# Fitting a nanobody around a phenylalanine

A phenylalanine in one loop of the target, a 7,8-dihydro-8-oxoguanine triphosphatase-like protein from Cynipoidea, met side chains from the framework and all three CDRs of the starting nanobody. Nothing here was measured: structures were computed, and each change was judged by how its modelled interface fared.

Target sequence: MMASEKEKLFTLVFVKNENGGNPQILLGLKKKGFDQGMWNGFGGKVEINESILEGALRELREECGLTGELKKLGVLHFHGREEETILVVHVLHTYSYNGAIIESEEMQPKWFGIKEIPFGEMKEDARFWFDHMLKGKFFKGYFRYENDRVIDHNIDELTKLEEN

Starting nanobody: QVQLQESGGGLVQAGGSLRLSCAASGYTFRASAEGWYRQAPGKEREFVAAIRGSGKTVYADSVKGRFTISRDNAKNTVYLQMNSLKPEDTAVYYCAAELSYYDPDLYWGQGTQVTVSS

Co-folded model of the target and the binder:
């Protein structure tokens, strides 16, 4: 029970397009603030009384105007020191999306070809798990950050996701 | 408990300089990023500058070339050197910290007033 207050739940959604055999992925650029100039998928904190899927859909709509049939692929755990909150990020994807992409003053969505993913302008952990996500494989990951750098990690490919 | 305490604000003539400090406590892991926002009366709080744990710096366009952010890890303190100050830099300056890599929530200080007179 007390351990549950050490976890914050987040979602991260990747919208994909087959594009006639030339697959693409939609990423968003942060336009202002601490993360200015970085790309990521779409997501955020899961609200009270919201399921993971409900939170993922809400954040996708809010950040880029899309909705879709989201499927869970993986879970990432980000650890700090013992007294810190553990961040649990649920990774989902979709090929079945609807709506018009919205650009805001804070977020600029853009399609990238798989070979053109801008890892150097993304959080450092992405290099370790993006291939699993891009191929639609199930996975779980563990990361420890210190000084904005990955200092320890582990990625396990799974045959199926656990229900939760 | 995370606590951020700003200091170094005050009254300065246009063209002058000030150095703000932000001492951080209540966390034993270095923040993923620390930085500064400012808010003038009647305006929204705006981003000024940030320094990531990696050492990478980011600046708002309005302060590039005039402000420099730095960090002293031994003192767990972030500094904002403000040169060539202008009256439009007048604001309450807030220190902010991003403690966890994927957590977008910032922790805020109480703020320190900077007033630039012409």
């Amino acid at each position: 029970m007390m351990a549950s207050e050490k976890e914050k739940l987040f979602t991260l959604v990747f919208v994909k397009n087959e594009n006639g055999g030339n697959p693409q992925i939609l990423l968003g650029l942060k336009k202002k603030g601490f993360d200015q100039g970085m790309w990521n998928g779409f997501g955020g904190k899961v609200e009270i009384n919201e399921s993971i899927l409900e939170g993922a859909l809400r954040e996708l709509r809010e950040e880029c105007g899309l909705t879709g049939e989201l499927k869970k692929l993986g879970v990432l755990h980000f650890h700090g020191r013992e007294e810190e909150t553990i961040l649990v990020v649920h990774v989902l994807h979709t090929y079945s999306y609807n709506g018009a992409i919205i650009e805001s003053e804070e977020m600029q969505p853009k399609w990238f070809g798989i070979k053109e993913i801008p890892f150097g302008e993304m959080k450092e952990d992405a290099r370790f798990w993006f291939d699993h996500m891009l191929k639609g494989k199930f996975f779980k990951g563990y990361f420890r950050y210190e000084n904005d750098r990955v200092i320890d990690h582990n990625i396990d490919e799974l045959t199926k996701l656990e229900e939760n | 408990q995370v606590q951020l305490q700003e200091s170094g604000g005050g009254l300065v003539q246009a063209g002058g300089s000030l150095r703000l400090s932000c001492a951080a406590s209540g966390y034993t892991f270095r923040a993923s990023a620390e930085g500064w926002y400012r808010q003038a009366p009647g305006k929204e709080r705006e981003f000024v500058a940030a320094i990531r744990g990696s050492g990478k710096t980011v600046y708002a366009d309005s302060v590039k070339g005039r402000f420099t952010i730095s960090r002293d890890n031994a003192k767990n303190t972030v500094y904002l050197q403000m040169n060539s100050l202008k009256p439009e830099d007048t604001a309450v300056y807030y220190c902010a910290a991003e403690l966890s890599y994927y957590d977008p929530d910032l922790y805020w200080g109480q703020g320190t007033q900077v007033t630039v007179s012409s």

That phenylalanine is Phe34. Numbering is sequential along each chain, with no antibody scheme applied.

## Around the target's Phe34

The first variant combined T28W in CDR1, S54Y in CDR2 and A96M in CDR3. Thr28 had no consistent partner, Ser54 grazed the target's Asn147 and Asp148, and Ala96 grazed Phe34. Predicted affinity was far lower, and the binder could not be placed reliably. Added bulk may have crowded the interface, but no single change could be blamed.

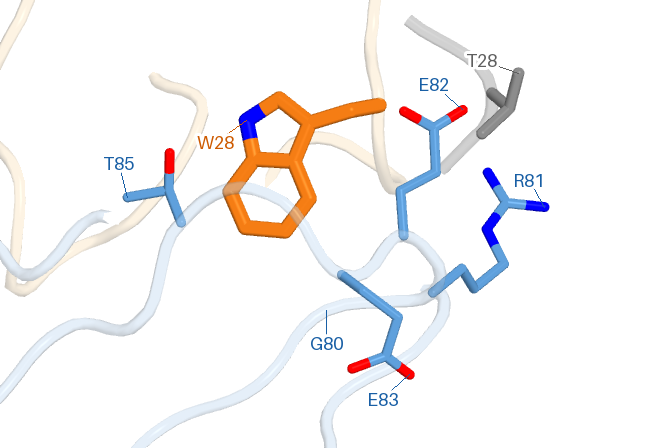
T28W near the target's Arg81, Glu82 and Glu83, with the old side chain gray, the new one orange and target residues blue. Throughout, dashed lines are the polar contacts of just the one model drawn; the description keeps to bonds found in a majority of the models.

A50R replaced a CDR2 alanine that rested against the target's Phe34. Predicted affinity fell steeply. Arginine still touched Phe34 and hydrogen-bonded to its backbone, but the binder's Phe47 lost Gly33 and its Val58 lost Gln36. The long side chain probably pushed this target loop out of a snug fit.

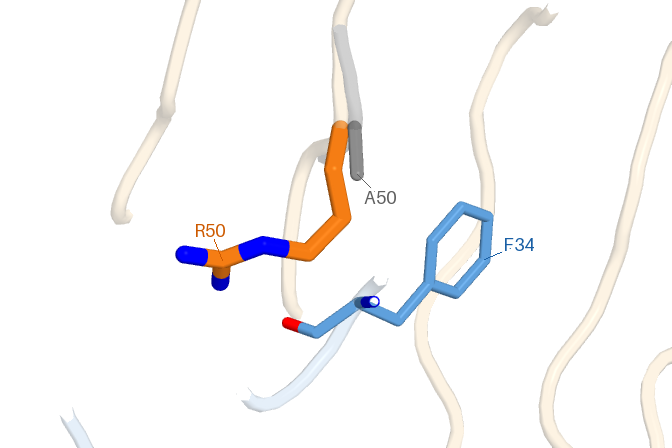
A50R beside the target's Phe34.

S54T, E98D and Y101F came together. Ser54 brushed the target's Asn147 and Asp148, while in CDR3, Glu98 touched Phe34 near Asp35, and Tyr101 lay against Lys123 and Tyr145, hydrogen-bonding to Glu124's backbone. Predicted affinity barely moved. Thr54 met Asp148 and Arg149, and the other replacements kept similar neighbors, leaving Asp98 near a like charge.

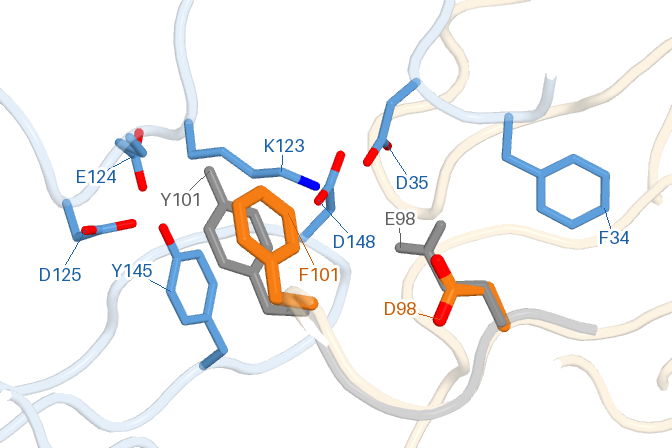
Y101F and E98D with the target's Phe34, Asp35, Lys123 and Tyr145.

## CDR3 and CDR2 along the target's strands and loops

Y101F alone removed the hydroxyl from the ring that met the target's Lys123, Glu124 and Tyr145. Predicted affinity was essentially unchanged. Phenylalanine lost the Glu124 hydrogen bond but touched Phe78, Lys123 and Tyr145, suggesting that the hydroxyl was dispensable.

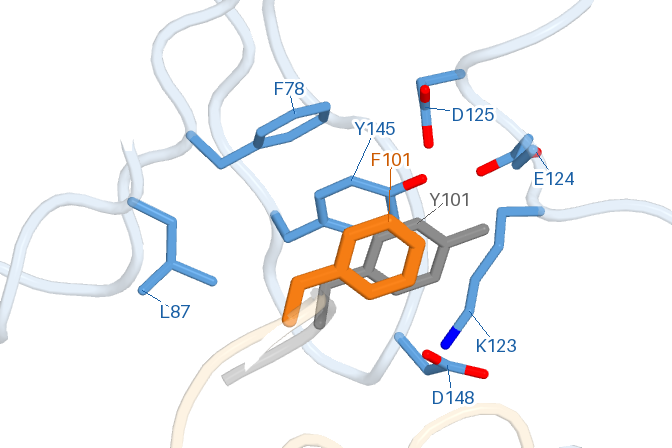
Y101F among the target's Phe78, Lys123, Glu124 and Tyr145.

Another variant carried G53E, A96G and Y102S. Gly53 and Ala96 made only glancing contacts, whereas Tyr102 sat against the target's Phe78 and Val89 and hydrogen-bonded to Asp125. Predicted affinity was lower. Glu53 touched Asn147, Gly96 still grazed Phe34, and Ser102 bonded instead to Gly80, Glu84 and Thr85. CDR3 had apparently rearranged, though the cause of the loss was not isolated.

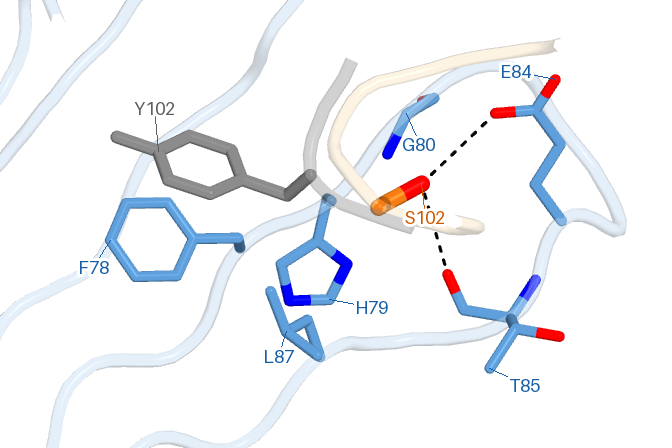
Y102S near the target's Phe78, Gly80, Glu84 and Thr85, with the old binder laid onto the new pose.

R52L replaced a CDR2 arginine that hydrogen-bonded to the target's Phe34 backbone and formed salt bridges with Asp35 and Asp148. The result was much lower predicted affinity, with no dependable binding pose. Leucine's side chain offers neither charge nor hydrogen bonds, so an anchor was probably lost.

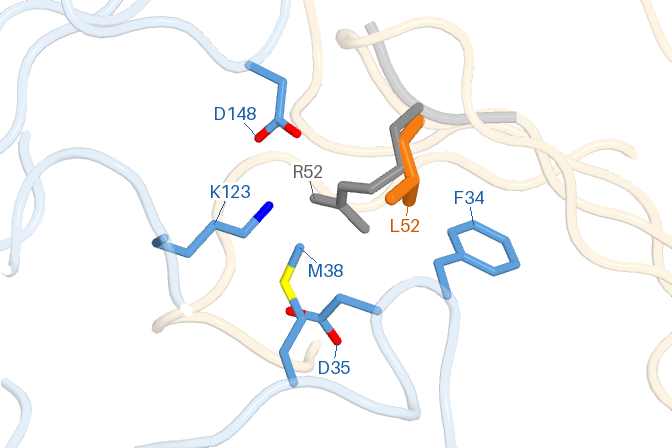
R52L with the target's Phe34, Asp35 and Asp148.

D103W changed a CDR3 aspartate that formed a salt bridge with the target's Lys8 and touched Phe10 and Leu87. Predicted affinity rose, making this the working design. Tryptophan lay against Glu7, Lys8, Thr85 and Leu87, the pose shifted, and the binder's Arg52 lost its Asp148 bridge. The broad ring may have helped by covering more surface in that pose.

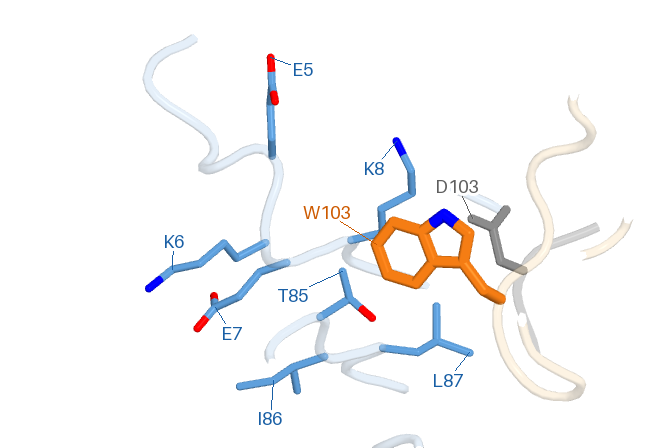
D103W against the target's Glu7, Lys8, Thr85 and Leu87.

## The CDR3 tip and the target's Phe78

S100D, Y101V and Y102I recast the tip of CDR3. Ser100 had been hydrogen-bonding to the target's Glu83, Tyr101 touched Lys123, Tyr145, Asn147 and Asp148, and Tyr102 spanned Phe78 to Gly80 and Leu87. Predicted affinity dropped. In a shifted pose, Asp100 made little contact and the smaller Val101 and Ile102 reached fewer residues. Lost packing or an acid near Glu83 could each have contributed.

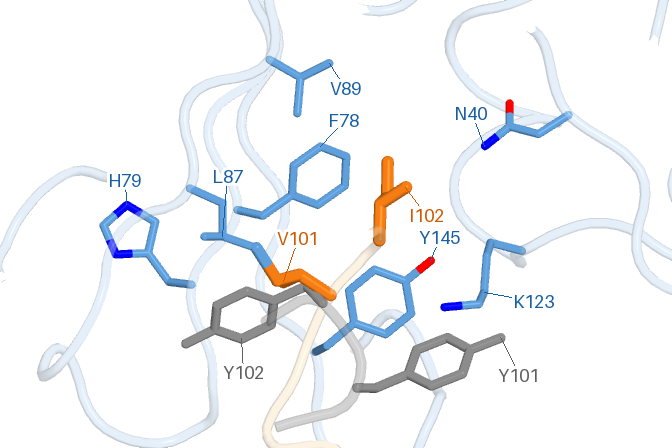
Y102I and Y101V near the target's Phe78, Lys123 and Tyr145.

Y102S, now alone, removed the ring that met the target's Phe78, His79, Gly80 and Leu87. Predicted affinity held steady. Serine touched only Phe78, but the binder moved, bringing its Thr28 against Glu82 and its Phe29 against Arg81 and Glu146. Those CDR1 contacts may have compensated, so tyrosine did not appear essential here.

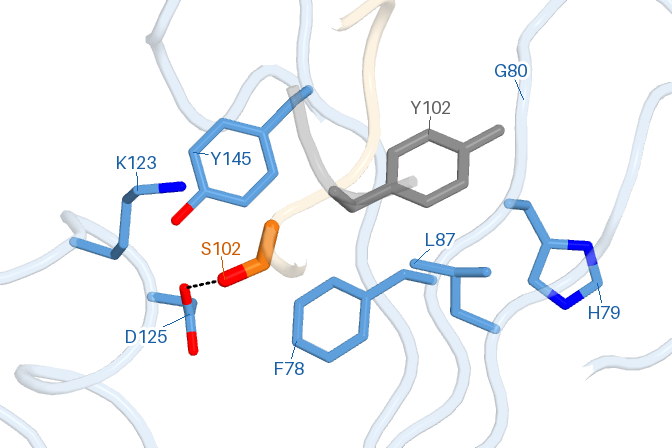
Y102S beside the target's Phe78, His79, Gly80 and Leu87.

S100I replaced the serine that hydrogen-bonded to the target's Glu83. Higher predicted affinity made it the new working design. Isoleucine nestled against Phe78, His79, Gly80, Thr85 and Leu87, and the pose shifted, letting the binder's Thr28 bond to Glu82 and its Gly53 to Asn147. A branched hydrophobic side chain probably suited this partly nonpolar patch better than serine did.

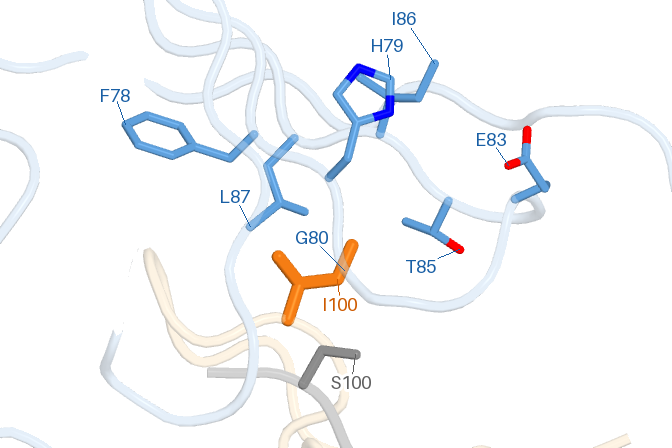
S100I among the target's Phe78, Gly80, Thr85 and Leu87.

## CDR1 and the base of CDR3

T28N and A31D in CDR1 were joined by Y107D in CDR3. Thr28 bonded to the target's Glu82, Ala31 touched Arg81 and Glu146 and paired backbones with Asn147, and Tyr107 skimmed Lys8 and Thr85. There was no real change in predicted affinity. Asn28 made a backbone bond to Glu83, Asp31 sat by Arg81 and the like-charged Glu146, and Asp107 had no lasting partner. These positions seemed tolerant, unless opposing effects cancelled.

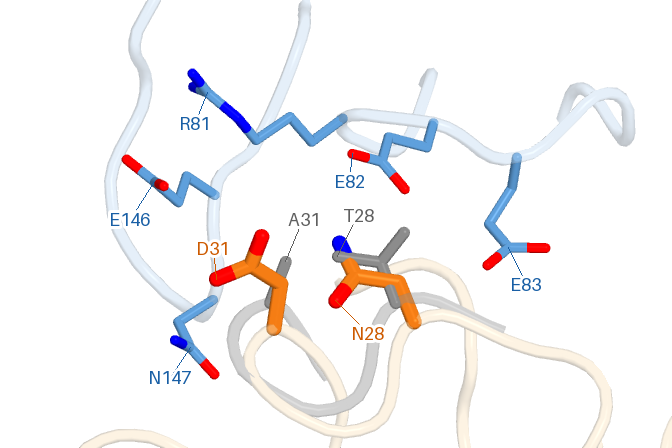
A31D and T28N near the target's Arg81, Glu82, Glu83 and Glu146.

E98Y replaced the glutamate that touched the target's Phe34 close to the like-charged Asp35. Predicted affinity went down. Tyrosine kept the Phe34 contact and hydrogen-bonded to Asp35 and Lys123, but the binder's Arg52 lost its Asp35 salt bridge and Gly53 its bond to Asn147. The ring probably displaced a more valuable CDR2 arrangement.

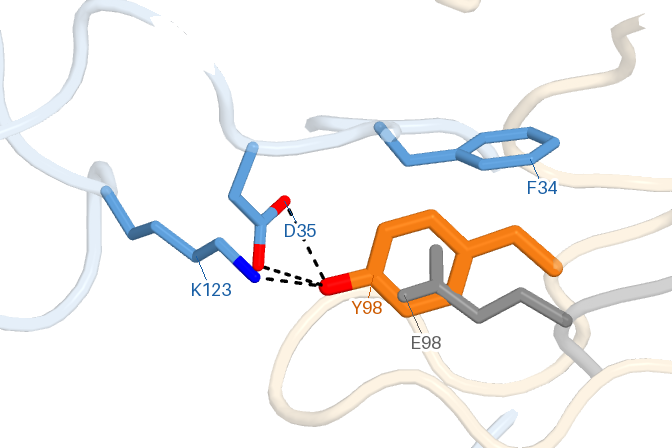
E98Y with the target's Phe34, Asp35 and Lys123.

## Charged partners across the site

A31T, Y102R and W103D formed one variant. Ala31 met the target's Arg81, Glu146 and Asn147. In the working design's pose, Tyr102 touched Asn40, Phe78, Val89, Lys123 and Asp125, while Trp103 lay by Phe10, Leu12, Gly43 and Gly44. Predicted affinity was higher, and all three changes were kept.

Thr31 rested on Glu146, Arg102 lay along Phe78 and Lys123 with a salt bridge to Asp125, and the restored Asp103 paired with Lys8 again. Matching charges may explain the gain, though no change was isolated. Tryptophan's earlier advantage may have depended on its neighbors.

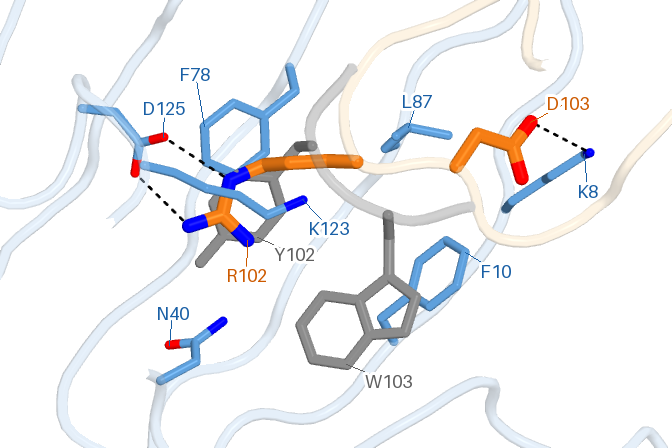
Y102R and W103D with the target's Lys8, Phe78, Lys123 and Asp125.

D105I replaced a CDR3 aspartate that bridged the target's Lys8 and Lys45. Predicted affinity declined. Isoleucine merely touched Lys45, and the binder's Asp103 lost its packing against Lys8. The lysines probably needed a negative partner.

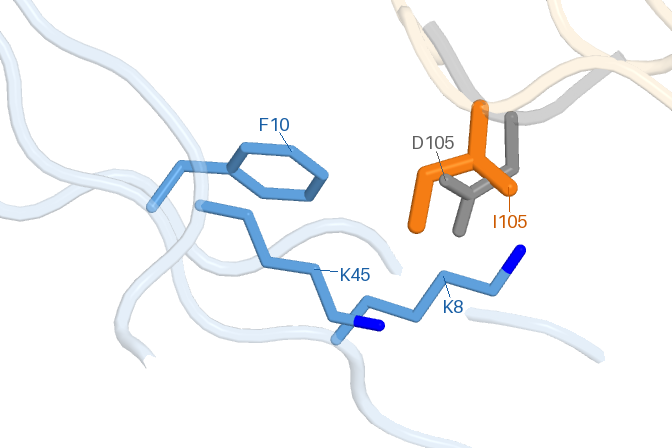
D105I near the target's Lys8, Phe10 and Lys45.

R52K shortened the side chain that bonded to the target's Phe34 backbone, paired with Asp35 and touched Asp148. This gave lower predicted affinity. Lysine kept the Phe34 and Asp35 interactions but lost Asp148, and the binder's Arg30 lost its salt bridge to Glu146. Charge alone seemed insufficient, perhaps because arginine's broad tip spans both target loops.

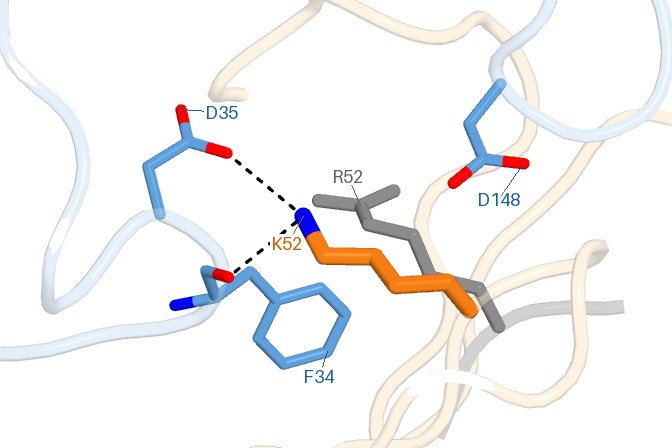
R52K with the target's Phe34, Asp35 and Asp148.

T31S took a methyl group from the threonine resting on the target's Glu146. Predicted affinity stayed about level. Serine paired backbones with Asn147, perhaps offsetting the loss of the salt bridge between the binder's Arg30 and Glu146.

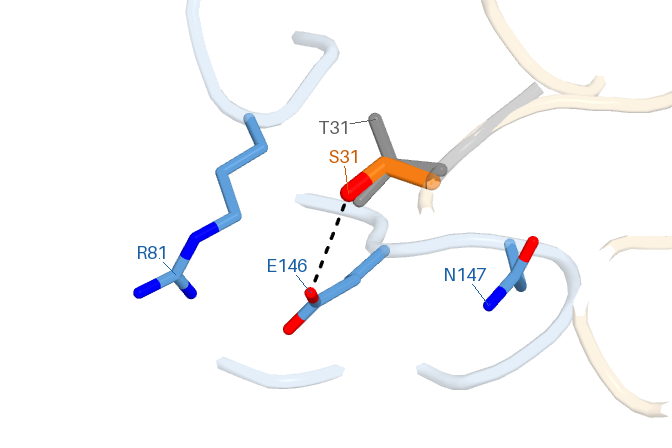
T31S near the target's Arg81, Glu146 and Asn147.

I100S, R102F and L106P altered CDR3 together. Ile100 touched the target's Glu83, Thr85 and Leu87, Arg102 paired with Asp125, and Leu106 leaned on Phe34. Predicted affinity was sharply lower. Phe102 found nonpolar neighbors, including Phe78 and Leu87, but no salt bridge, while Ser100 and Pro106 kept no stable contacts. Those losses probably added up, and proline may also have distorted the loop.

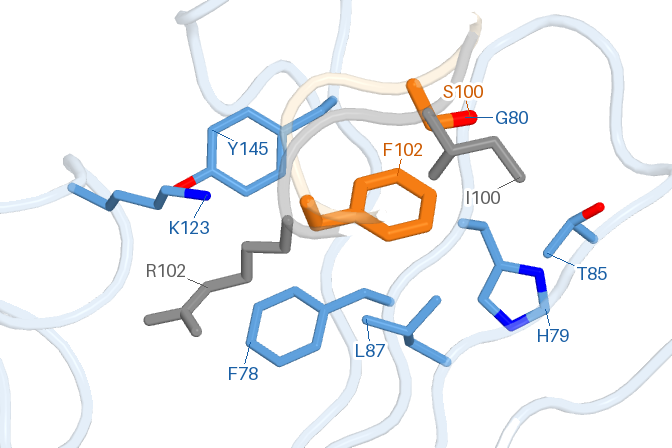
R102F and I100S near the target's Phe78, Thr85, Leu87 and Tyr145.

## What this target wants

The best design came from the A31T, Y102R and W103D variant, with far higher predicted affinity than the start and a confidently modelled interface. Its net changes were A31T, S100I and Y102R.

Final nanobody: QVQLQESGGGLVQAGGSLRLSCAASGYTFRTSAEGWYRQAPGKEREFVAAIRGSGKTVYADSVKGRFTISRDNAKNTVYLQMNSLKPEDTAVYYCAAELIYRDPDLYWGQGTQVTVSS

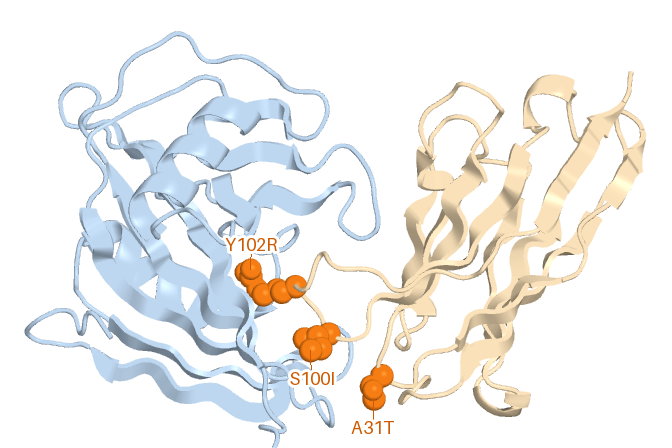
The final complex, with the target pale blue, the binder pale orange and side chains that differ from the start as orange spheres.

The predictions favor a close fit around the target's Phe34, provided here by the binder's Ala33, Tyr37, Ala50, Glu98 and Leu106. They also favor arginine at binder position 52, holding the Phe34 backbone and Asp35 while reaching Asp148.

In CDR3, they favor a hydrophobic side chain such as isoleucine at 100, facing the target's Thr85 and Leu87, and aspartate at 105, facing Lys8 and Lys45. Either tyrosine or phenylalanine served at 101. Arg102 and Asp103 matched the target's Asp125 and Lys8, but their support came from a combined change. Position 31 accepted several small side chains.

The predictions argue against arginine at 50, tyrosine at 98, leucine or lysine at 52, and isoleucine at 105. New hydrogen bonds near Phe34 did not pay off when they came at the expense of existing contacts.